The target is an addiction module antidote protein of the HigA family, from Pseudomonadota: MRKTSRSRTTTKSAGVRTPTHRISTHPGEILKEEFLDPHGLSINRAASLMRVTADRVSKITRRERSITADTAMRLSRLLGTTAEFWLNLQMAYDLSKARQEIYKKVEREVIPLAEDVA

The starting binder was a nanobody: QVQLQESGGGLVQPGGSLRLSCAASGRTFSNDMMSWFRQAPGKEREFVATALGNPGITFYADSVQGRFTVSRDNAKNTVYLQMNSLKPEDTAVYYCAIPVASSGGSLTTYWGQGTQVTVSS

This is the structural model for those sequences.
Amino acid sequence: MRKTSRSRTTTKSAGVRTPTHRISTHPGEILKEEFLDPHGLSINRAASLMRVTADRVSKITRRERSITADTAMRLSRLLGTTAEFWLNLQMAYDLSKARQEIYKKVEREVIPLAEDVA
Amino acid sequence: QVQLQESGGGLVQPGGSLRLSCAASGRTFSNDMMSWFRQAPGKEREFVATALGNPGITFYADSVQGRFTVSRDNAKNTVYLQMNSLKPEDTAVYYCAIPVASSGGSLTTYWGQGTQVTVSS
């Protein structure tokens, strides 16, 4: 049974904040599950229309490749979104993953300037 | 206040034709994807056809390829589904849908109420 989350999918952010504990959804999953599969647009066809390789799109949908500005602009033109939609999802994913994987190391290694002065 | 309103459903004999319409209101959808889906009793909703806004490219499920044609009239903010050579297997409630994404990362898919198509002898 396919998930039918098409009625209202909300990623509520002011564009810069990430969820606290969980890795945010990769924008490639949103691309595949909300735009490609439900609307009969294959990875190969989407790539052809975007003038990029099928491998590029396939890796994005499998969370193996980030959406860059170039890809976001192509997706926005193809699908009628903004480029910012894709880039904000990518930023949320990247930050949520980094908070889980490297935040404690960064916190130990980089001292805020304000704390050093105080 | 986005609203989608389907019309044009009805009862038709096998081999017959119907034309569905979906009128959108609340904003202009000249660049958005507009899609048709259908749901038969006891089955999952399935994809039928899509019209992309820019550059107006269309796609079809294999089961309807060559028999159905999706088109749009951006001046009327309306998408159409011409259904020819109808078969009993095409019996379903037909829905139109538009996925709308915001810059802030919100995605809402708007759906119509559906229109019944019944193909029987």

The site lay around a target loop running from Pro38 to Leu41. Target helices supplied Glu34, Phe35, Arg45, Leu49, Phe85 and Asn88, and a second loop supplied Thr81 and Thr82. The nanobody met this surface with its three binding loops (CDR1, CDR2 and CDR3) and its framework residues Phe37 and Phe47. Numbering is sequential along each chain and follows no antibody scheme. All structures and outcomes here were computed rather than measured, with each effect judged by comparing predicted interfaces.

The first step paired S106T with L107F in CDR3, and by the model the variant was about as likely to bind as the start. Binder position 106 only grazed target Phe85, as serine or as threonine. Leu107 had rested against target Glu34, Phe35 and Phe85, whereas phenylalanine missed Phe35, and binder Ser103 lost its hydrogen bond to target Thr82. Neither mutation was kept.

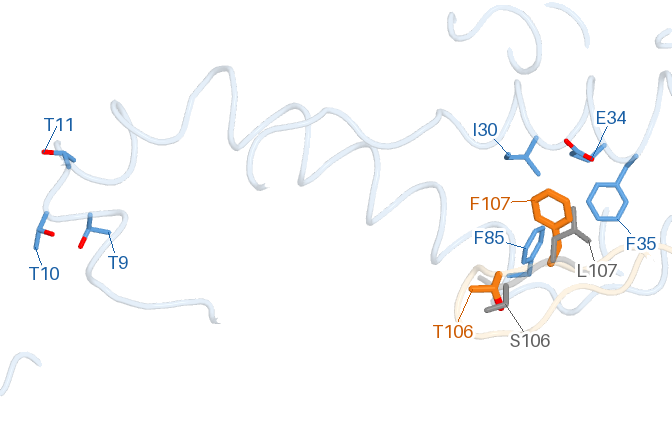
S106T and L107F near target Glu34, Phe35 and Phe85, with old side chains in gray, new ones in orange and target residues in blue. Throughout, dashed lines are the polar contacts of just the one model drawn; only those that persist from model to model count as bonds in the text.

S106A came next and left the predicted chance of binding about the same. Alanine brushed target Phe85 as serine had, which suggests that the hydroxyl was doing little at the interface. The start remained the best design so far.

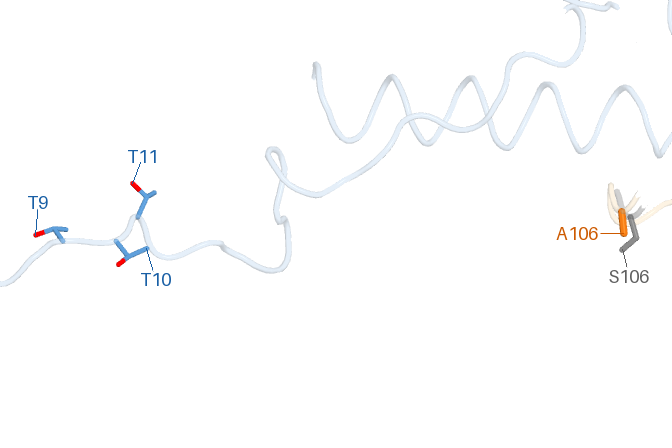
S106A, shown with target Thr9, Thr10 and Thr11.

With T108Y, also in CDR3, the model found the nanobody far less likely to bind. Thr108 had made no consistent contact with the target, and the variant could not be placed with confidence, so the contacts do not explain the loss. The bulky ring may have disturbed the shape of CDR3, and threonine stayed.

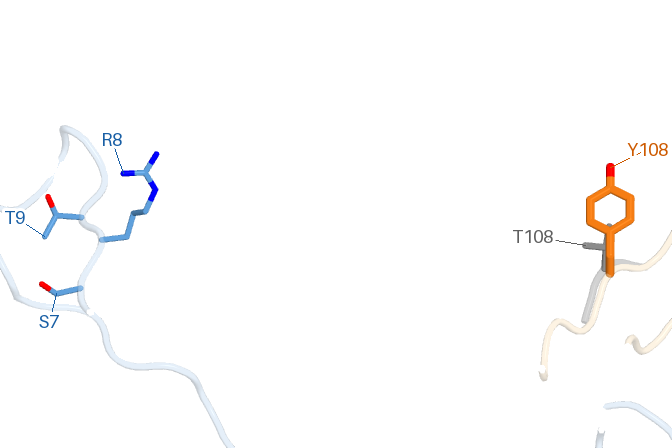
T108Y, shown with target Ser7, Arg8 and Thr9.

P99V, near the beginning of CDR3, made binding less likely in the model. Pro99 had nestled against target Phe35 and His39, a natural fit because the proline ring stacks well on aromatic side chains. Valine held neither contact, the binder shifted on the target, and the hydrogen bond from binder Ser103 to target Thr82 disappeared. Proline was retained.

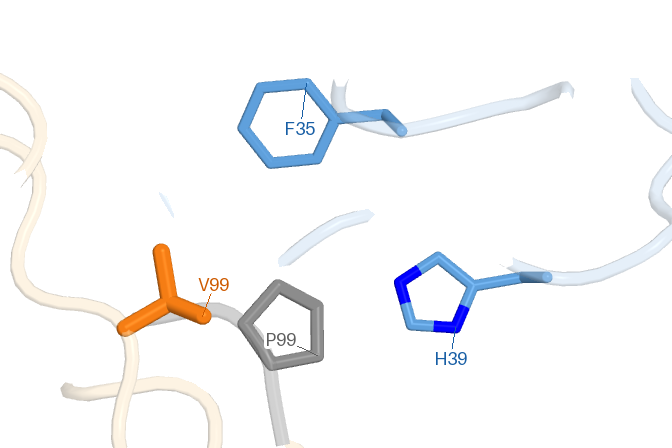
P99V beside target Phe35 and His39.

The following step combined L52I and F59L in CDR2, giving a design that was less likely to bind, by the model. Leu52 had lightly touched target Leu49 and Leu78, and isoleucine reached only Leu78. Phe59 had lain across target Leu41, Arg45 and Leu49, and leucine kept only Leu41. The binder also moved, and its Thr50 lost a hydrogen bond to the backbone of target His39. This step could not separate the two mutations, and the pair was dropped.

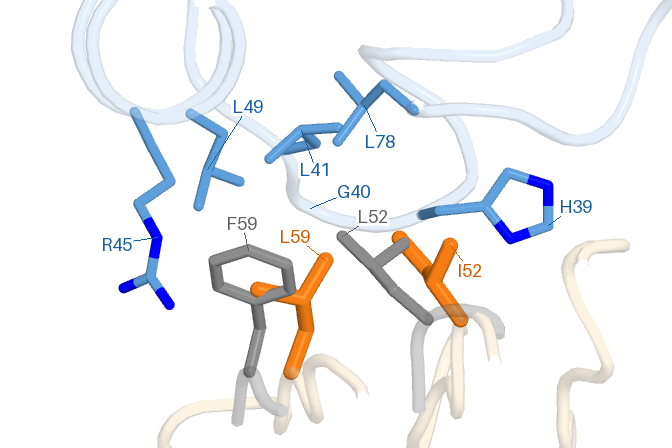
L52I and F59L with target Leu41, Arg45, Leu49 and Leu78.

N31L in CDR1 made no appreciable difference to the modelled likelihood of binding. Both side chains skimmed target Leu79 and Gly80, so the added hydrophobic surface probably had nowhere to bury itself. Asn31 stayed.

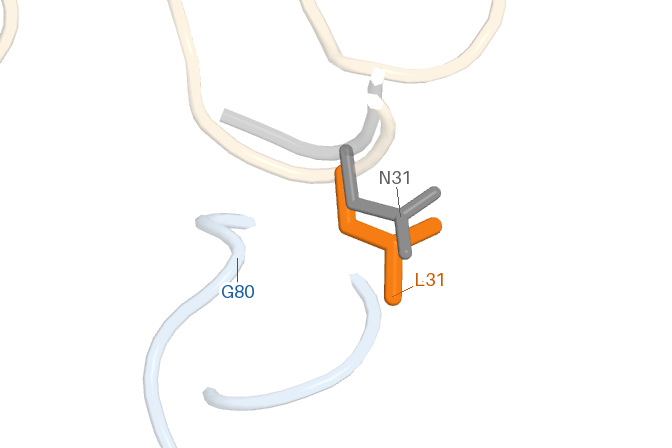
N31L beside target Gly80.

N54Y in CDR2 and L107P in CDR3 were then made together, and the model judged the result more likely to bind. Asn54 had just reached target Arg77, while tyrosine had no lasting contact. Pro107 kept leucine's contacts with target Glu34 and Phe85 but exchanged Phe35 for Ile30. Proline offers a compact nonpolar surface and restricts the backbone, which might have suited CDR3 here, although this step alone could credit neither mutation. Despite losing the hydrogen bond between binder Ser103 and target Thr82, the double mutant became the best design so far.

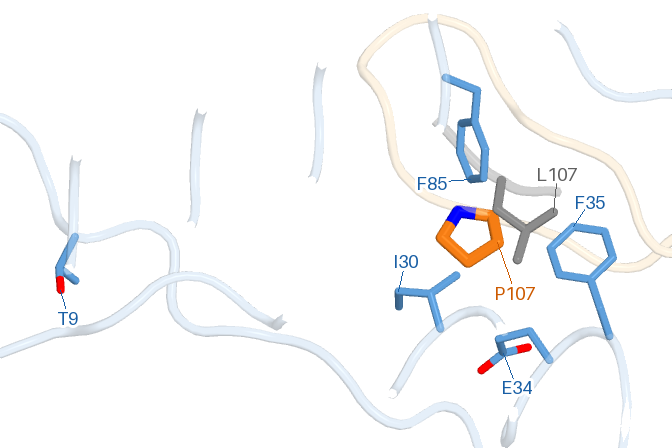
L107P among target Ile30, Glu34, Phe35 and Phe85.

After S35H in CDR1, the design was far less likely to bind, according to the model. Ser35 had hydrogen-bonded to target His39, and with histidine in its place no reliable complex emerged. Target His39 was closely surrounded by binder side chains, so there was probably room for a hydroxyl but not for another ring. The mutation was discarded.

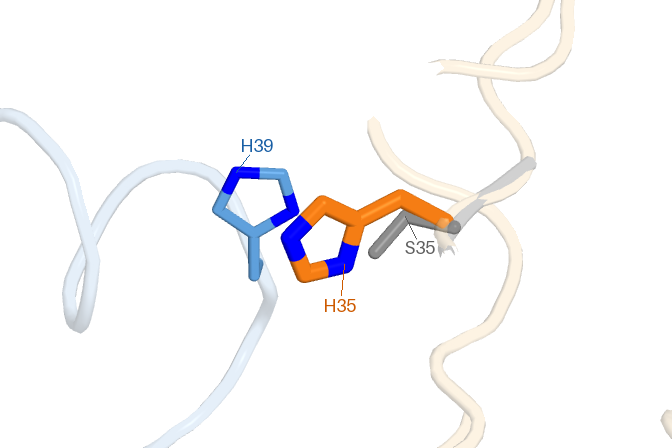
S35H beside target His39, with the variant laid onto the earlier design's pose.

Y54N restored the original asparagine while keeping Pro107, and binding was predicted to be less likely than for the best design so far. This isolated a contribution from Tyr54, which was retained. Neither residue had a steady hold on the target in this comparison, so the contacts leave the benefit unexplained, though an effect on the shape of CDR2 is possible.

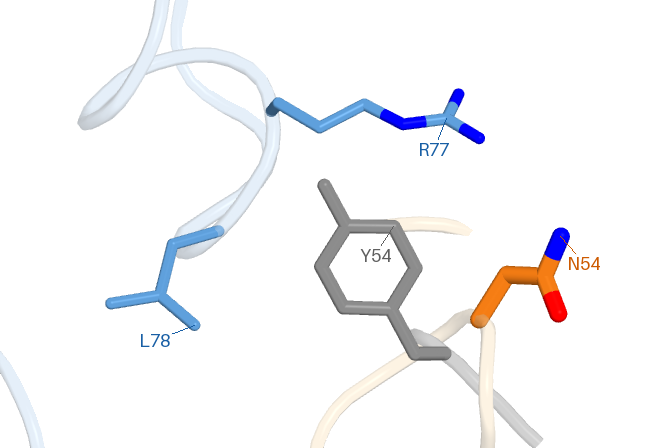
Y54N, shown with target Arg77 and Leu78.

S35N in CDR1, together with I57M in CDR2, sharply lowered the predicted chance of binding. Before the change, Ser35 bonded to target His39 and Ile57 leaned on target Leu49. Afterwards the binder's position was too uncertain for contacts to be read. Asparagine, like histidine, is larger than serine, so crowding would fit both results at position 35, but a cost from methionine cannot be excluded. Neither mutation was carried forward.

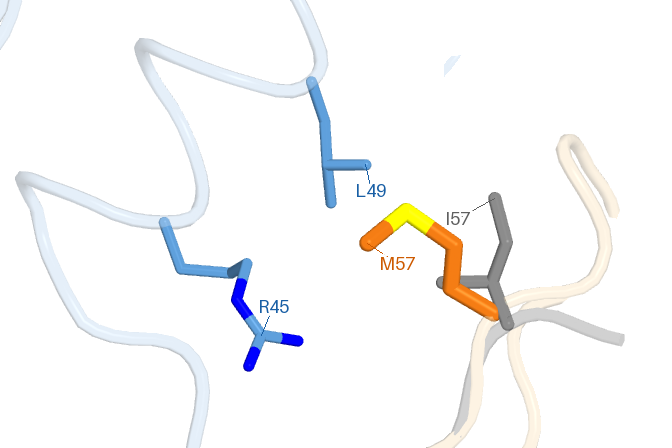
I57M near target Arg45 and Leu49, with the variant overlaid on the earlier design's pose.

The CDR3 pair S102D and G105A left the design about as likely to bind, by the model. Asp102 picked up a faint contact with target Thr82 where serine had no regular partner. Gly105 had grazed target Phe85 and Leu89, and alanine grazed only Phe85. These looked like minor changes at the rim of the interface, and the pair was not adopted.

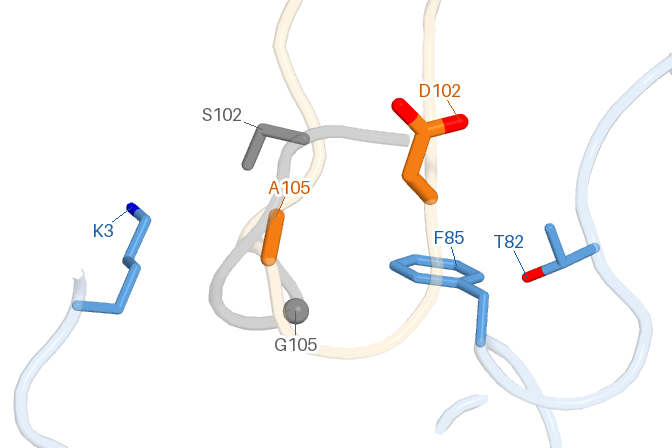
S102D and G105A near target Thr82 and Phe85.

P99I in CDR3 gave a nanobody that the model considered far less likely to bind. Where proline had sat against target Phe35 and His39, isoleucine yielded no dependable arrangement of the two proteins. Valine and isoleucine both branch close to the backbone and lack proline's ring, so hydrophobicity alone seemed unable to replace its shape or its backbone constraint. Pro99 stayed.

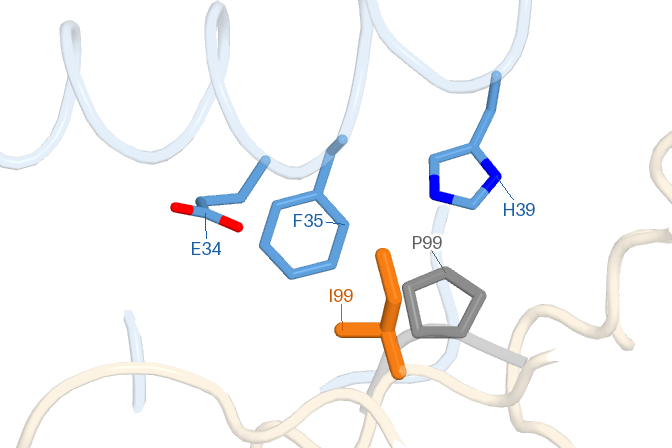
P99I with target Glu34, Phe35 and His39, superimposed on the earlier design's pose.

F59L was then tried alone in CDR2, and it made binding more likely in the model. Leucine again kept target Leu41 and gave up Arg45 and Leu49, so the contacts do not account for the gain. A smaller aliphatic side chain may simply have fitted more comfortably against Leu41. The result cast suspicion on L52I in the earlier pairing, although that design also lacked Tyr54 and Pro107. Leu59 joined those two in the best design so far.

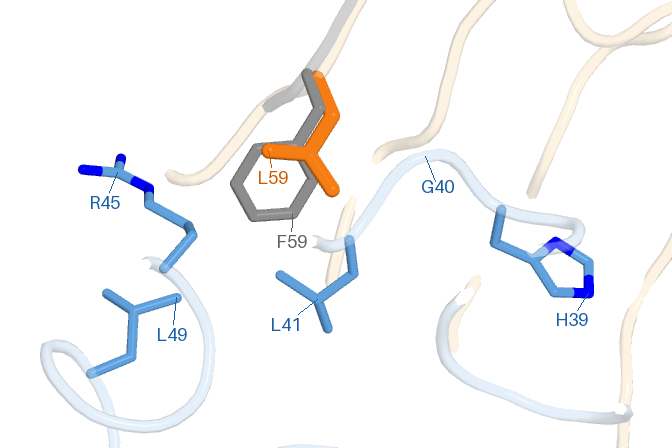
F59L with target Leu41, Arg45 and Leu49.

G105A, this time on its own in CDR3, left the modelled likelihood of binding essentially unchanged. As before, glycine had lightly touched target Phe85 and Leu89, while alanine reached only Phe85. There seemed to be room for an extra methyl group at this edge of the site, but little for it to gain. Gly105 was retained.

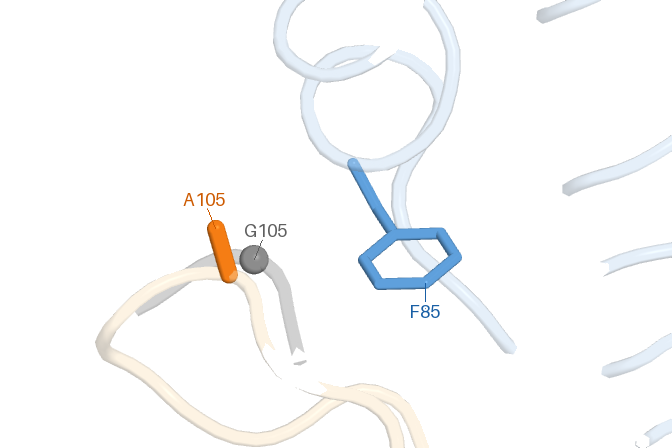
G105A beside target Phe85.

Combining L52F in CDR2 with S106V in CDR3 made predicted binding far less likely. Leu52 had only brushed target Leu49 and Leu78, and Ser106 had only brushed target Phe85, yet the variant found no convincing position on the target. Position 106 had tolerated alanine and threonine, which points tentatively to the large ring at 52. Valine next to Pro107 could also have been responsible, and both mutations were set aside.

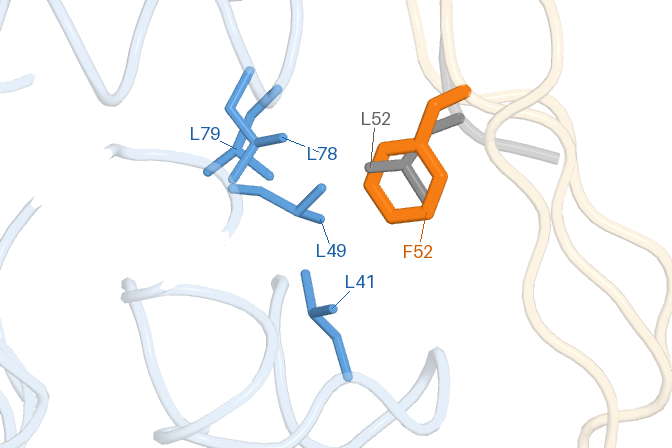
L52F near target Leu41, Leu49, Leu78 and Leu79, laid onto the earlier design's pose.

D32H in CDR1 was combined with S102D in CDR3, and by the model this design was more likely to bind. Asp32 had scarcely reached target Leu79 and Gly80, whereas histidine lay against Gly80 and hydrogen-bonded to its backbone. Glycine has no side chain, which leaves its backbone accessible to a flat, polar ring. Asp102 added a light touch on target Thr82 to the one serine had made on Phe85. Nearby, binder Ala101 gained packing against target Phe35 and a backbone-to-backbone hydrogen bond with target Thr82. The contacts make His32 a plausible contributor, but neither mutation was tested alone, so the credit belongs to the pair. Both were kept.

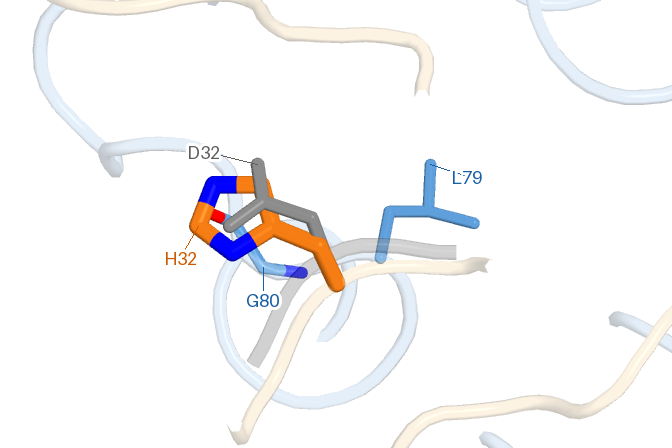
D32H beside target Leu79 and Gly80.

That design was the best overall. It carried D32H, N54Y, F59L, S102D and L107P, had a confidently predicted interface, and was far more likely to bind than the start, by the model.

Its sequence was: QVQLQESGGGLVQPGGSLRLSCAASGRTFSNHMMSWFRQAPGKEREFVATALGYPGITLYADSVQGRFTVSRDNAKNTVYLQMNSLKPEDTAVYYCAIPVADSGGSPTTYWGQGTQVTVSS

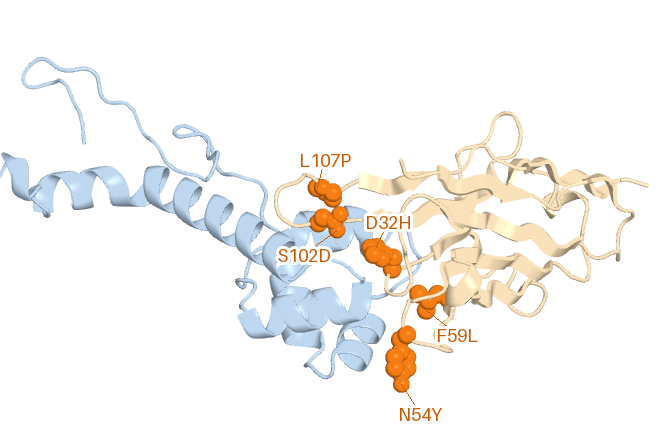
The whole final complex, with the target in pale blue, the binder in pale orange and the side chains that differ from the start as orange spheres.

For this target, the predictions favored a binder that closely enclosed target His39. Binder Ser35 and Thr50 supplied small hydroxyl side chains for hydrogen bonds, while Met33, the aromatic Phe37 and Phe47, and Pro99 packed around it. On one flank, aliphatic Ile57 and Leu59 met target Leu49 and Leu41. On the other, compact Ala101 and Pro107 together covered target Ile30, Phe35 and Phe85. Hydrogen bonds involving backbone atoms tied binder Asn31 and His32 to target Gly80, and binder Ala101 and Ser103 to target Thr82.

The predictions also favored tyrosine at binder position 54, despite its lack of steady contact, and His32 together with Asp102. They were largely indifferent to leucine at 31 and to alanine at 105 or 106. They argued against enlarging Ser35, replacing Pro99 with a branched side chain or putting tyrosine at 108. On the weaker evidence of paired mutations, they also argued against changing Leu52.